The target was nicotinate-nucleotide adenylyltransferase from Flavobacteriaceae, possibly a single domain of it. The site comprised an exposed strand edge with neighboring loops and helix, and the binder was an 80-residue miniprotein. All structures and outcomes described here were predicted by a model, and none came from experiment.

Target sequence: MRTLLILGVTAFICSFTTAQQLYRAPSTVDLKLITVRPLNISYVHSVVDERMPEAVTKLENKAARYNITENPIYDGNFEAYEVIFSQNNGTIIATYDQHGKIIQTSERFKNITLPAFIRNKIHSENPGWTIHSDLYLVSYFGNKEVKKVCKIQIRKDGMRKNLKIEI

Starting binder sequence: MEIKEEEFKLDSGKTYTVKYAISKDEDGEPVLNIAFNYKGKRVFVIVDEKDGRIDFGEDDDELKKDVKELIDEAIDDLNQ

Modelled complex:
């Protein structure tokens, strides 16, 4: 399992190997590391869901690896920084402390490819309805429970329902 | 890279002192960076898309509107 860095920090330390996931047949040392900043391991563990599409997890990992202190316009005069990441149909508003630890996030991903378990639940409970739009919301507050909600609009013959599925 | 700092006056009449610069991500793609003060917080906006199709949701309607205008102002200034 491997994750990439973005923005401000590209560490591998140029860098090294991680493993996990489980192990595979012997080979030369795997020099590719998972480079999640130690400060934001709790965010990643709480927030990143591998069942979600790449557009979601990629932006979440970008926020987790982001180092505000390396941004060229950083000035260091504040106790907290609100950083807005936007890519495609996804937006993450992340609050960092002075050391780059994520204190909280508010995440919004519009019209994602819903995971199969969500699609199957919707179709099972609403036969004949089709998915029109969706919104994946994540609220993370450090040291507290994460909230993950899919809001989905389904339609049938001019009728609409709005569904809410907590993950 | 060139770091700029300008005062932008928004349609509302509000004025922000804005620091901004274009940087590159790991893939070499341009990323717009904007920083300003908002209600006692230092706000950074990191924009990978230049088309302004940013969905800020329902978080803070005032901030959402102001950020959109500031992005547009910074882009216009950088293209001049």
């Amino acid at each position: 399992m491997r994750t990439l860095l973005i923005l401000g920090v590209t560490a591998f330390i140029c860098s090294f190997t991680t493993a996990q996931q489980l192990y595979r047949a012997p080979s030369t040392v795997d020099l590719k590391l998972i480079t999640v900043r130690p400060l934001n391991i709790s965010y990643v563990h709480s927030v990143v869901d591998e069942r979600m599409p790449e557009a979601v997890t990629k932006l979440e990992n970008k926020a987790a690896r982001y180092n505000i202190t390396e941004n060229p316009i950083y000035d260091g005069n504040f106790e907290a920084y609100e950083v807005i990441f936007s890519q495609n149909n996804g937006t993450i508003i992340a609050t960092y402390d002075q050391h780059g630890k994520i204190i909280q996030t508010s995440e919004r991903f519009k019209n994602i490819t819903l995971p199969a378990f969500i699609r199957n639940k919707i179709h099972s409970e609403n036969p004949g309805w089709t998915i029109h739009s969706d919104l994946y919301l994540v609220s993370y507050f450090g040291n507290k429970e994460v909230k993950k909600v899919c809001k989905i609009q389904i339609r049938k013959d001019g009728m609409r329902k709005n569904l809410k599925i907590e993950i | 890279m060139e770091i700029k700092e300008e005062e932008f006056k928004l349609d509302s009449g509000k004025t922000y002192t804005v620091k901004y610069a274009i940087s590159k991500d790991e893939d070499g793609e341009p990323v717009l960076n904007i920083a300003f003060n908002y209600k006692g917080k230092r706000v950074f906006v990191i924009v990978d898309e230049k088309d302004g199709r940013i969905d800020f949701g329902e978080d803070d309607d005032e901030l959402k509107k102001d950020v959109k205008e500031l992005i547009d102002e910074a882009i216009d200034d950088l293209n001049q």

In the starting complex, the binder's fourth strand ran alongside the target's, with backbone hydrogen bonds from binder Arg42, Phe44 and Ile46 to target Glu82, Ile84 and Ser86. The binder's sheet also covered target Pro72 and Ile73, while its loops reached Lys62, Asn88 and Arg108. Each step made one edit to the working design, the best sequence up to that point, and was compared with it.

The first step, Asp48Tyr, replaced a binder loop residue just past the fourth strand that formed a salt bridge with target Lys62. Predicted affinity was much higher, and this became the working design. Tyr48 packed against target Leu59, Lys62 and Gln87 and made a backbone hydrogen bond with Ser86. Covering the leucine and the lysine's aliphatic stem with a ring, while extending the strand pairing, was probably worth more than an exposed ion pair.

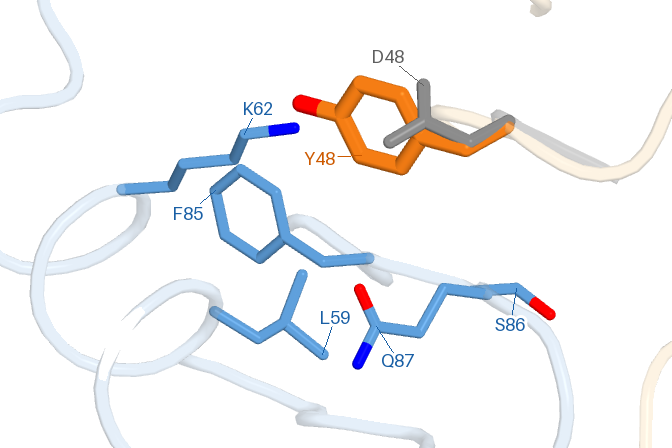
Asp48Tyr near target Leu59, Lys62, Ser86 and Gln87, with the old binder laid onto the new pose, the old side chain gray, the new one orange and target residues blue. Here and below, any dashes link polar atoms that lie close in one sampled model; only those that persist from model to model count as bonds in the text.

Leu10Asn altered a residue in the binder's first strand that had no stable contact with the target. The calculation disfavored it, and it was dropped. Asn10 made no stable contact either, but elsewhere binder Ile46 lost target Val83 and Tyr48 traded Gln87 for Phe85. A polar residue with low strand propensity may have unsettled the binder's sheet.

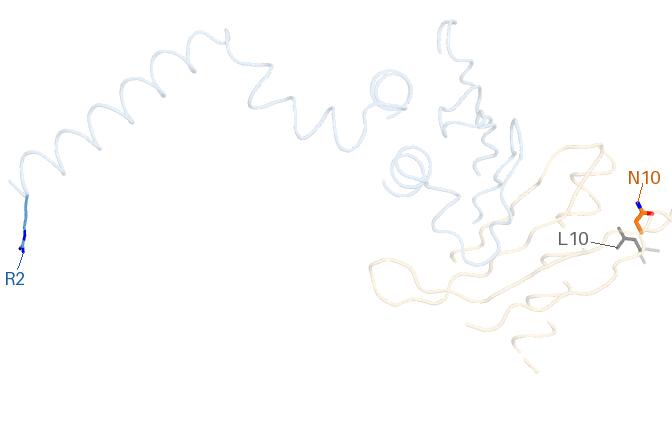
Leu10Asn, shown with target Arg2.

Ala21Val enlarged a side chain in the binder's second strand that only grazed target Ile73. Predicted affinity was essentially unchanged, and alanine stayed. Val21 packed against target Pro72 and Ile73, but other binder residues already covered that patch, which may explain the lack of benefit.

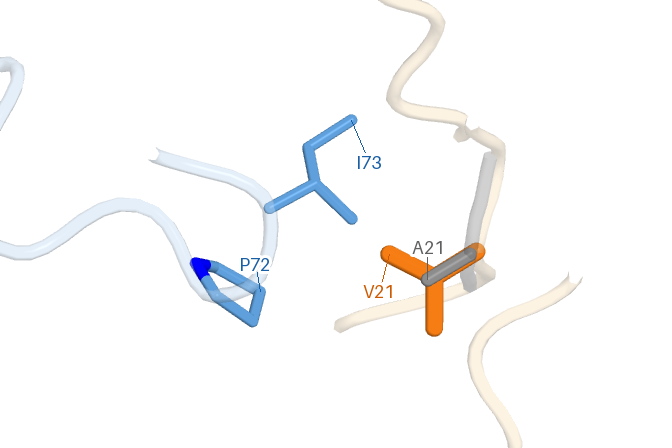
Ala21Val, shown with target Pro72 and Ile73.

Glu73Ile fell in the binder's helix, where the glutamate had no lasting contact with the target. The calculation was indifferent, and the edit was not kept. The isoleucine likewise stayed out of the interface.

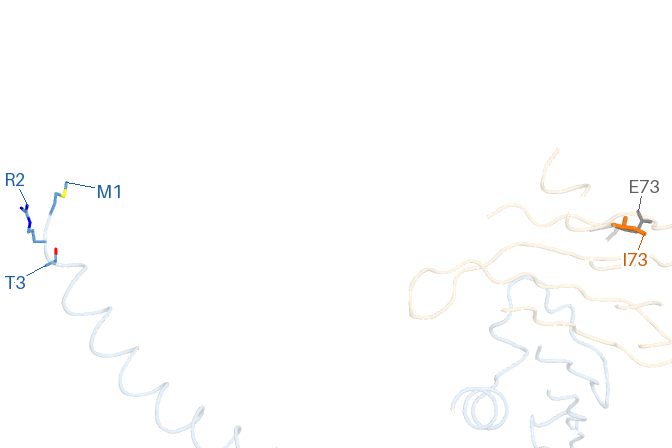
Glu73Ile, shown with target Met1, Arg2 and Thr3.

Glu58Ser shortened and neutralized a binder loop residue that lacked a stable target partner. It was predicted to diminish binding and was discarded. Ser58 brushed target Ile93, while binder Tyr48 shifted from target Gln87 to Phe85. The glutamate may have contributed indirectly, through its charge or the shape of the loop.

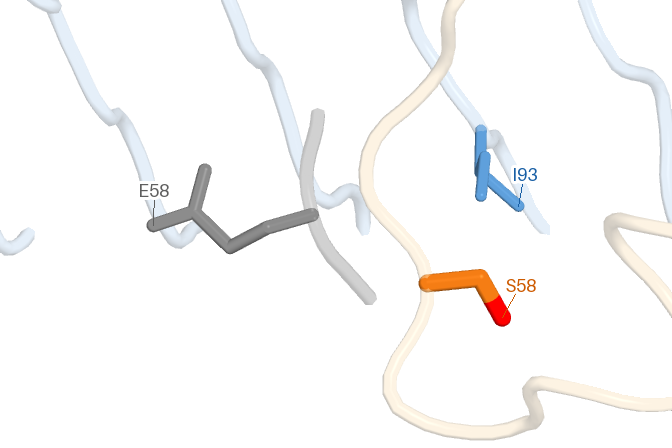
Glu58Ser near target Ile93, with the old binder laid onto the new pose.

Glu73Asn returned to the binder's noncontacting helix glutamate. No appreciable change in affinity was predicted, so the working design stood. Asn73 found no target partner, consistent with a position outside the interface.

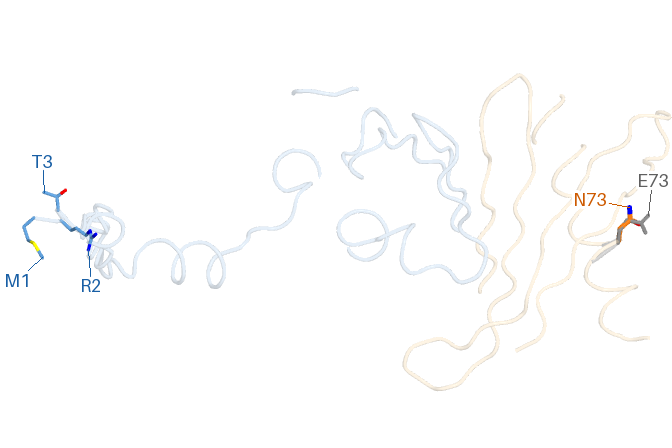
Glu73Asn, shown with target Met1, Arg2 and Thr3.

Glu58Gln removed the charge of the binder's unpaired loop glutamate while preserving its size. Predicted affinity was lower, and glutamate was retained. Gln58 made no stable contact, and binder Tyr48 again exchanged target Gln87 for Phe85. Since serine and glutamine both fell short, the negative charge probably mattered, although no direct contact showed why.

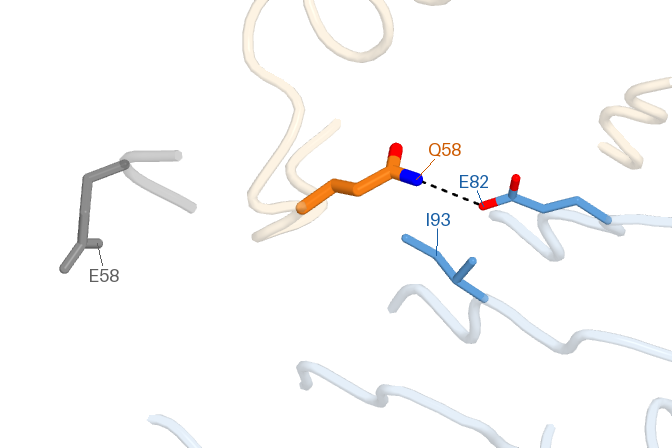
Glu58Gln near target Glu82 and Ile93, with the old binder laid onto the new pose.

Lys9Glu reversed a charge in the binder's first strand, at a residue with no persistent target contact. The calculation had no real preference, and lysine remained. Glu9 was equally unengaged, suggesting that charge mattered little here.

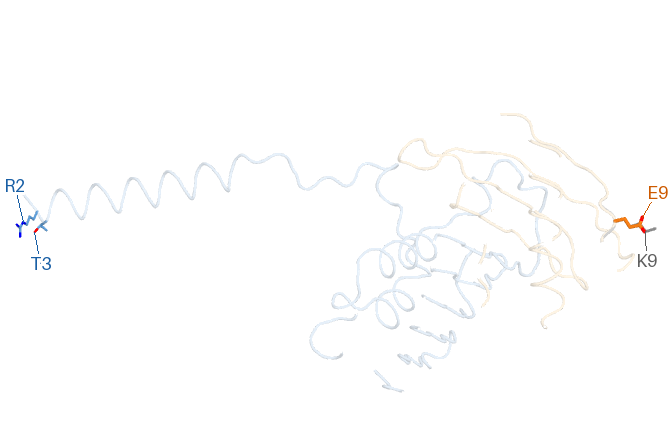
Lys9Glu, shown with target Arg2 and Thr3.

Asp60Gln neutralized another binder loop residue that did not steadily touch the target. This edit was predicted to boost binding and joined Tyr48 in the working design. Gln60 made no stable contact and the rest of the interface held, so the contacts did not explain the gain. An effect on the loop's conformation or electrostatics was possible.

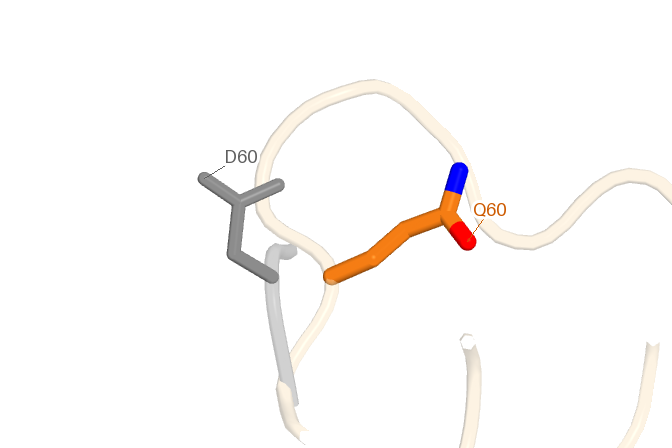
Asp60Gln, with no target residue close enough to be drawn.

Phe44Lys replaced a ring in the binder's fourth strand that nestled among target Ile68, Ile73, Tyr74, Phe78, Tyr81 and Val83. The calculation strongly disfavored the edit, which was rejected. Lys44 kept the backbone hydrogen bonds to target Glu82 and Ile84 but packed only against Val83. New salt bridges from binder Asp25 and Asp27 to target Lys62 did not compensate. A flexible, charged side chain was presumably a poor filler for this hydrophobic pocket.

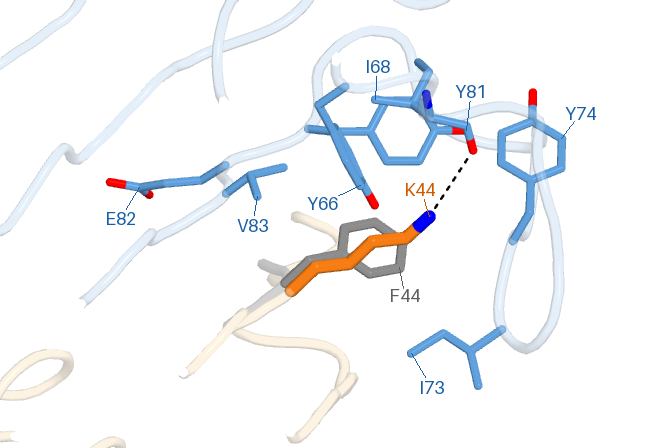
Phe44Lys, shown with target Ile68, Ile73, Tyr74, Tyr81 and Val83.

Lys50Asp reversed the charge of a binder loop residue near Tyr48 that had no stable target contact. Predicted affinity was lower, so the edit was set aside. Asp50 lightly touched target Asn88, whose hydrogen bond to binder Glu49 gave way to one with Asp51. Binder Ile46 also lost target Val83, and Tyr48 lost Gln87. Placing another acid between Glu49 and Asp51 may have distorted the loop.

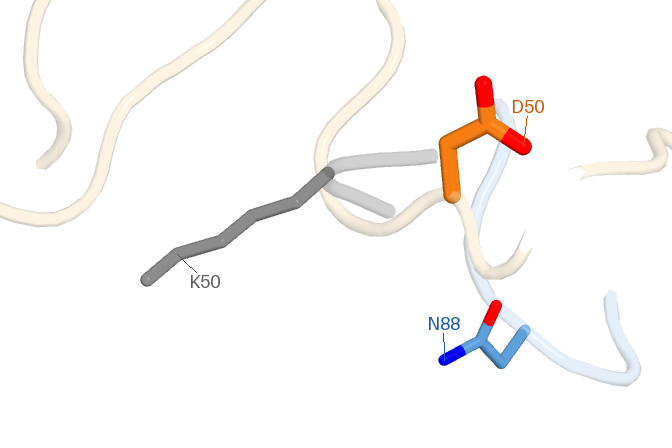
Lys50Asp near target Asn88, with the old binder laid onto the new pose.

Gly57Trp put a large ring at a binder loop position that had only glancing contact with target Arg108. It was predicted to diminish binding and was not carried forward. Trp57 packed against target Thr91, and binder Glu58 gained a salt bridge with Arg108. However, binder Ile46, Tyr48 and Ile54 lost target Val83, Gln87 and Ser86, respectively. The added bulk, or the loss of glycine's flexibility, probably disturbed the fit along the strand.

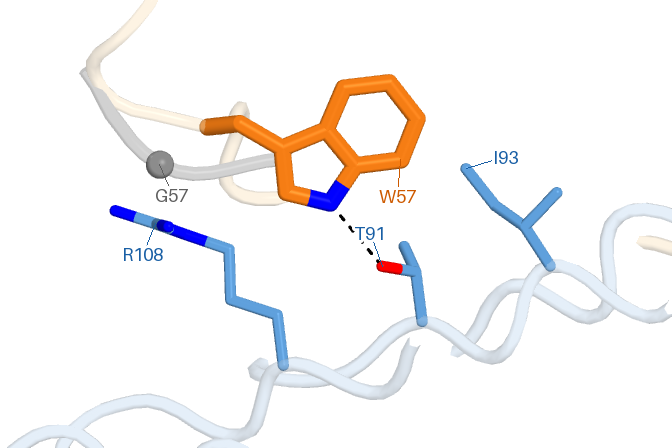
Gly57Trp near target Thr91, Ile93 and Arg108, with the old binder laid onto the new pose.

Glu73Ala trimmed the binder's helix glutamate, still free of stable target contacts, to a methyl group. Predicted affinity stayed about level, and the edit was not adopted. Alanine also made no contact. Together with isoleucine and asparagine, it indicated a position tolerant of varied size and polarity.

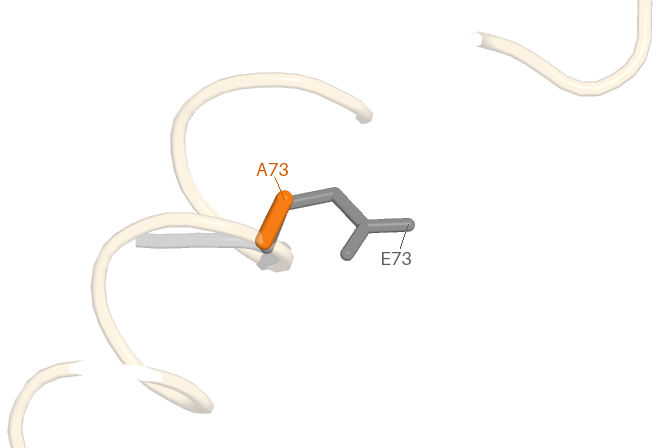
Glu73Ala, with no target residue close enough to be drawn.

Arg42Asn changed a residue in the binder's fourth strand that formed a salt bridge with target Asp75, lay against Phe78 and shared a backbone hydrogen bond with Glu82. The calculation rated the two versions about equally, and arginine was kept. Asn42 preserved only the backbone bond, but binder Lys19 took over the pairing with target Asp75, and binder Asp25 paired with target Lys62. These substitutes may have offset the loss.

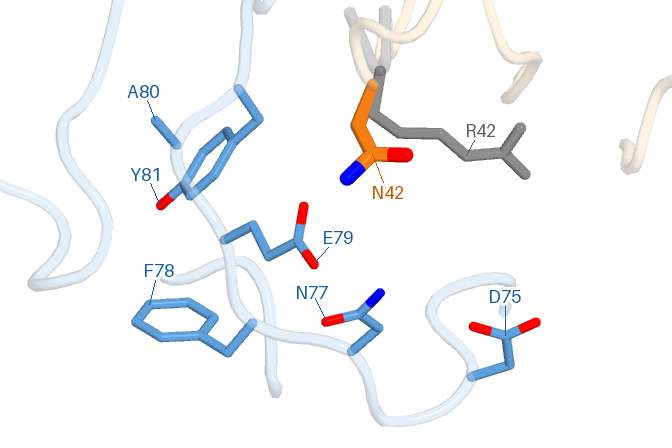
Arg42Asn, shown with target Asp75, Phe78 and Tyr81.

Val47Ala shrank a side chain in the same binder strand that just reached target Ser86. Little change in binding was predicted, leaving the working design as it was. Ala47 touched Ser86 just as lightly, suggesting that this side chain contributed little. Elsewhere, the binder gained salt bridges to target Lys62 and Arg65 and lost hydrogen bonds to Asn88 and Thr91.

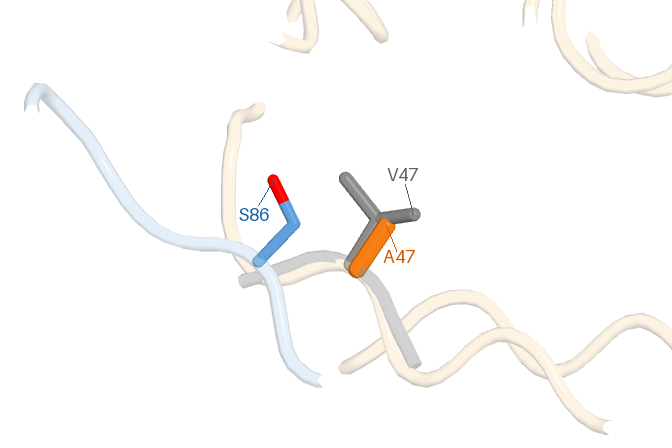
Val47Ala near target Ser86, with the old binder laid onto the new pose.

Tyr48Pro replaced the binder tyrosine that packed against target Leu59, Lys62 and Gln87 and bonded through its backbone to Ser86. The edit was disfavored by the calculation, and tyrosine remained. Pro48 only skimmed target Ser86 and Gln87, and binder Glu49 lost its hold on Gln87 and Asn88. Proline has no amide hydrogen to donate and, like the original aspartate, no aromatic ring, which probably explained why tyrosine was preferred to both.

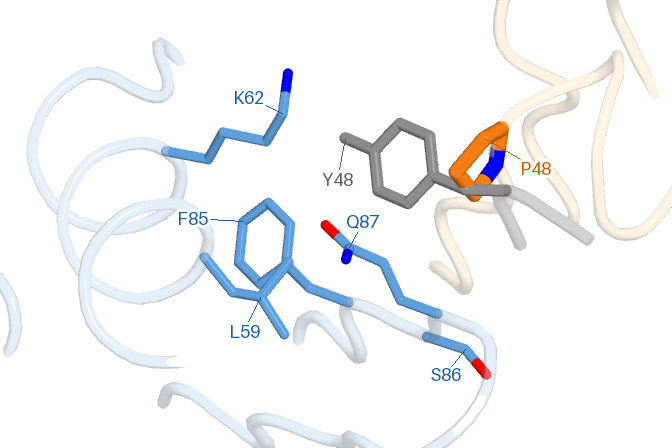
Tyr48Pro, shown with target Leu59, Lys62, Ser86 and Gln87.

The best design overall was Asp48Tyr/Asp60Gln, with a confidently modelled interface and a predicted affinity far above that of the starting binder.

Final binder sequence: MEIKEEEFKLDSGKTYTVKYAISKDEDGEPVLNIAFNYKGKRVFVIVYEKDGRIDFGEDQDELKKDVKELIDEAIDDLNQ

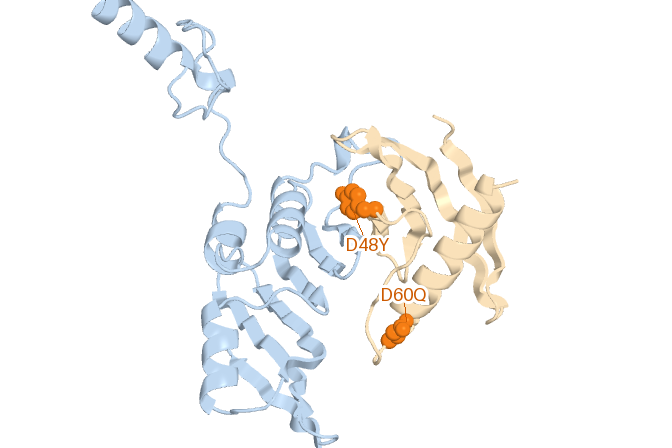
The final complex, with the target pale blue, the binder pale orange and the side chains that differ from the start as orange spheres.

Overall, the predictions favored a binder strand paired with target Glu82, Ile84 and Ser86 and flanked by well-placed hydrophobic side chains. They favored phenylalanine at binder position 44, filling the pocket around target Ile68, Tyr74, Tyr81 and Val83, and tyrosine at 48, covering Leu59 and Lys62 with its backbone free to hydrogen bond. Binder Ile46 and Phe56 added nonpolar packing near target Phe85 and Ile84, respectively, though neither was varied. Away from direct contact, the calculation preferred leucine at binder position 10, glutamate at 58 and glutamine at 60, while positions 9, 21, 42, 47 and 73 tolerated the replacements tried.

The predictions argued against lysine in the pocket, proline at binder position 48, aspartate at 50 and tryptophan at 57. New salt bridges or extra packing did not ensure higher predicted affinity, and every edit that cost binder position 48 its packing against target Gln87 was disfavored.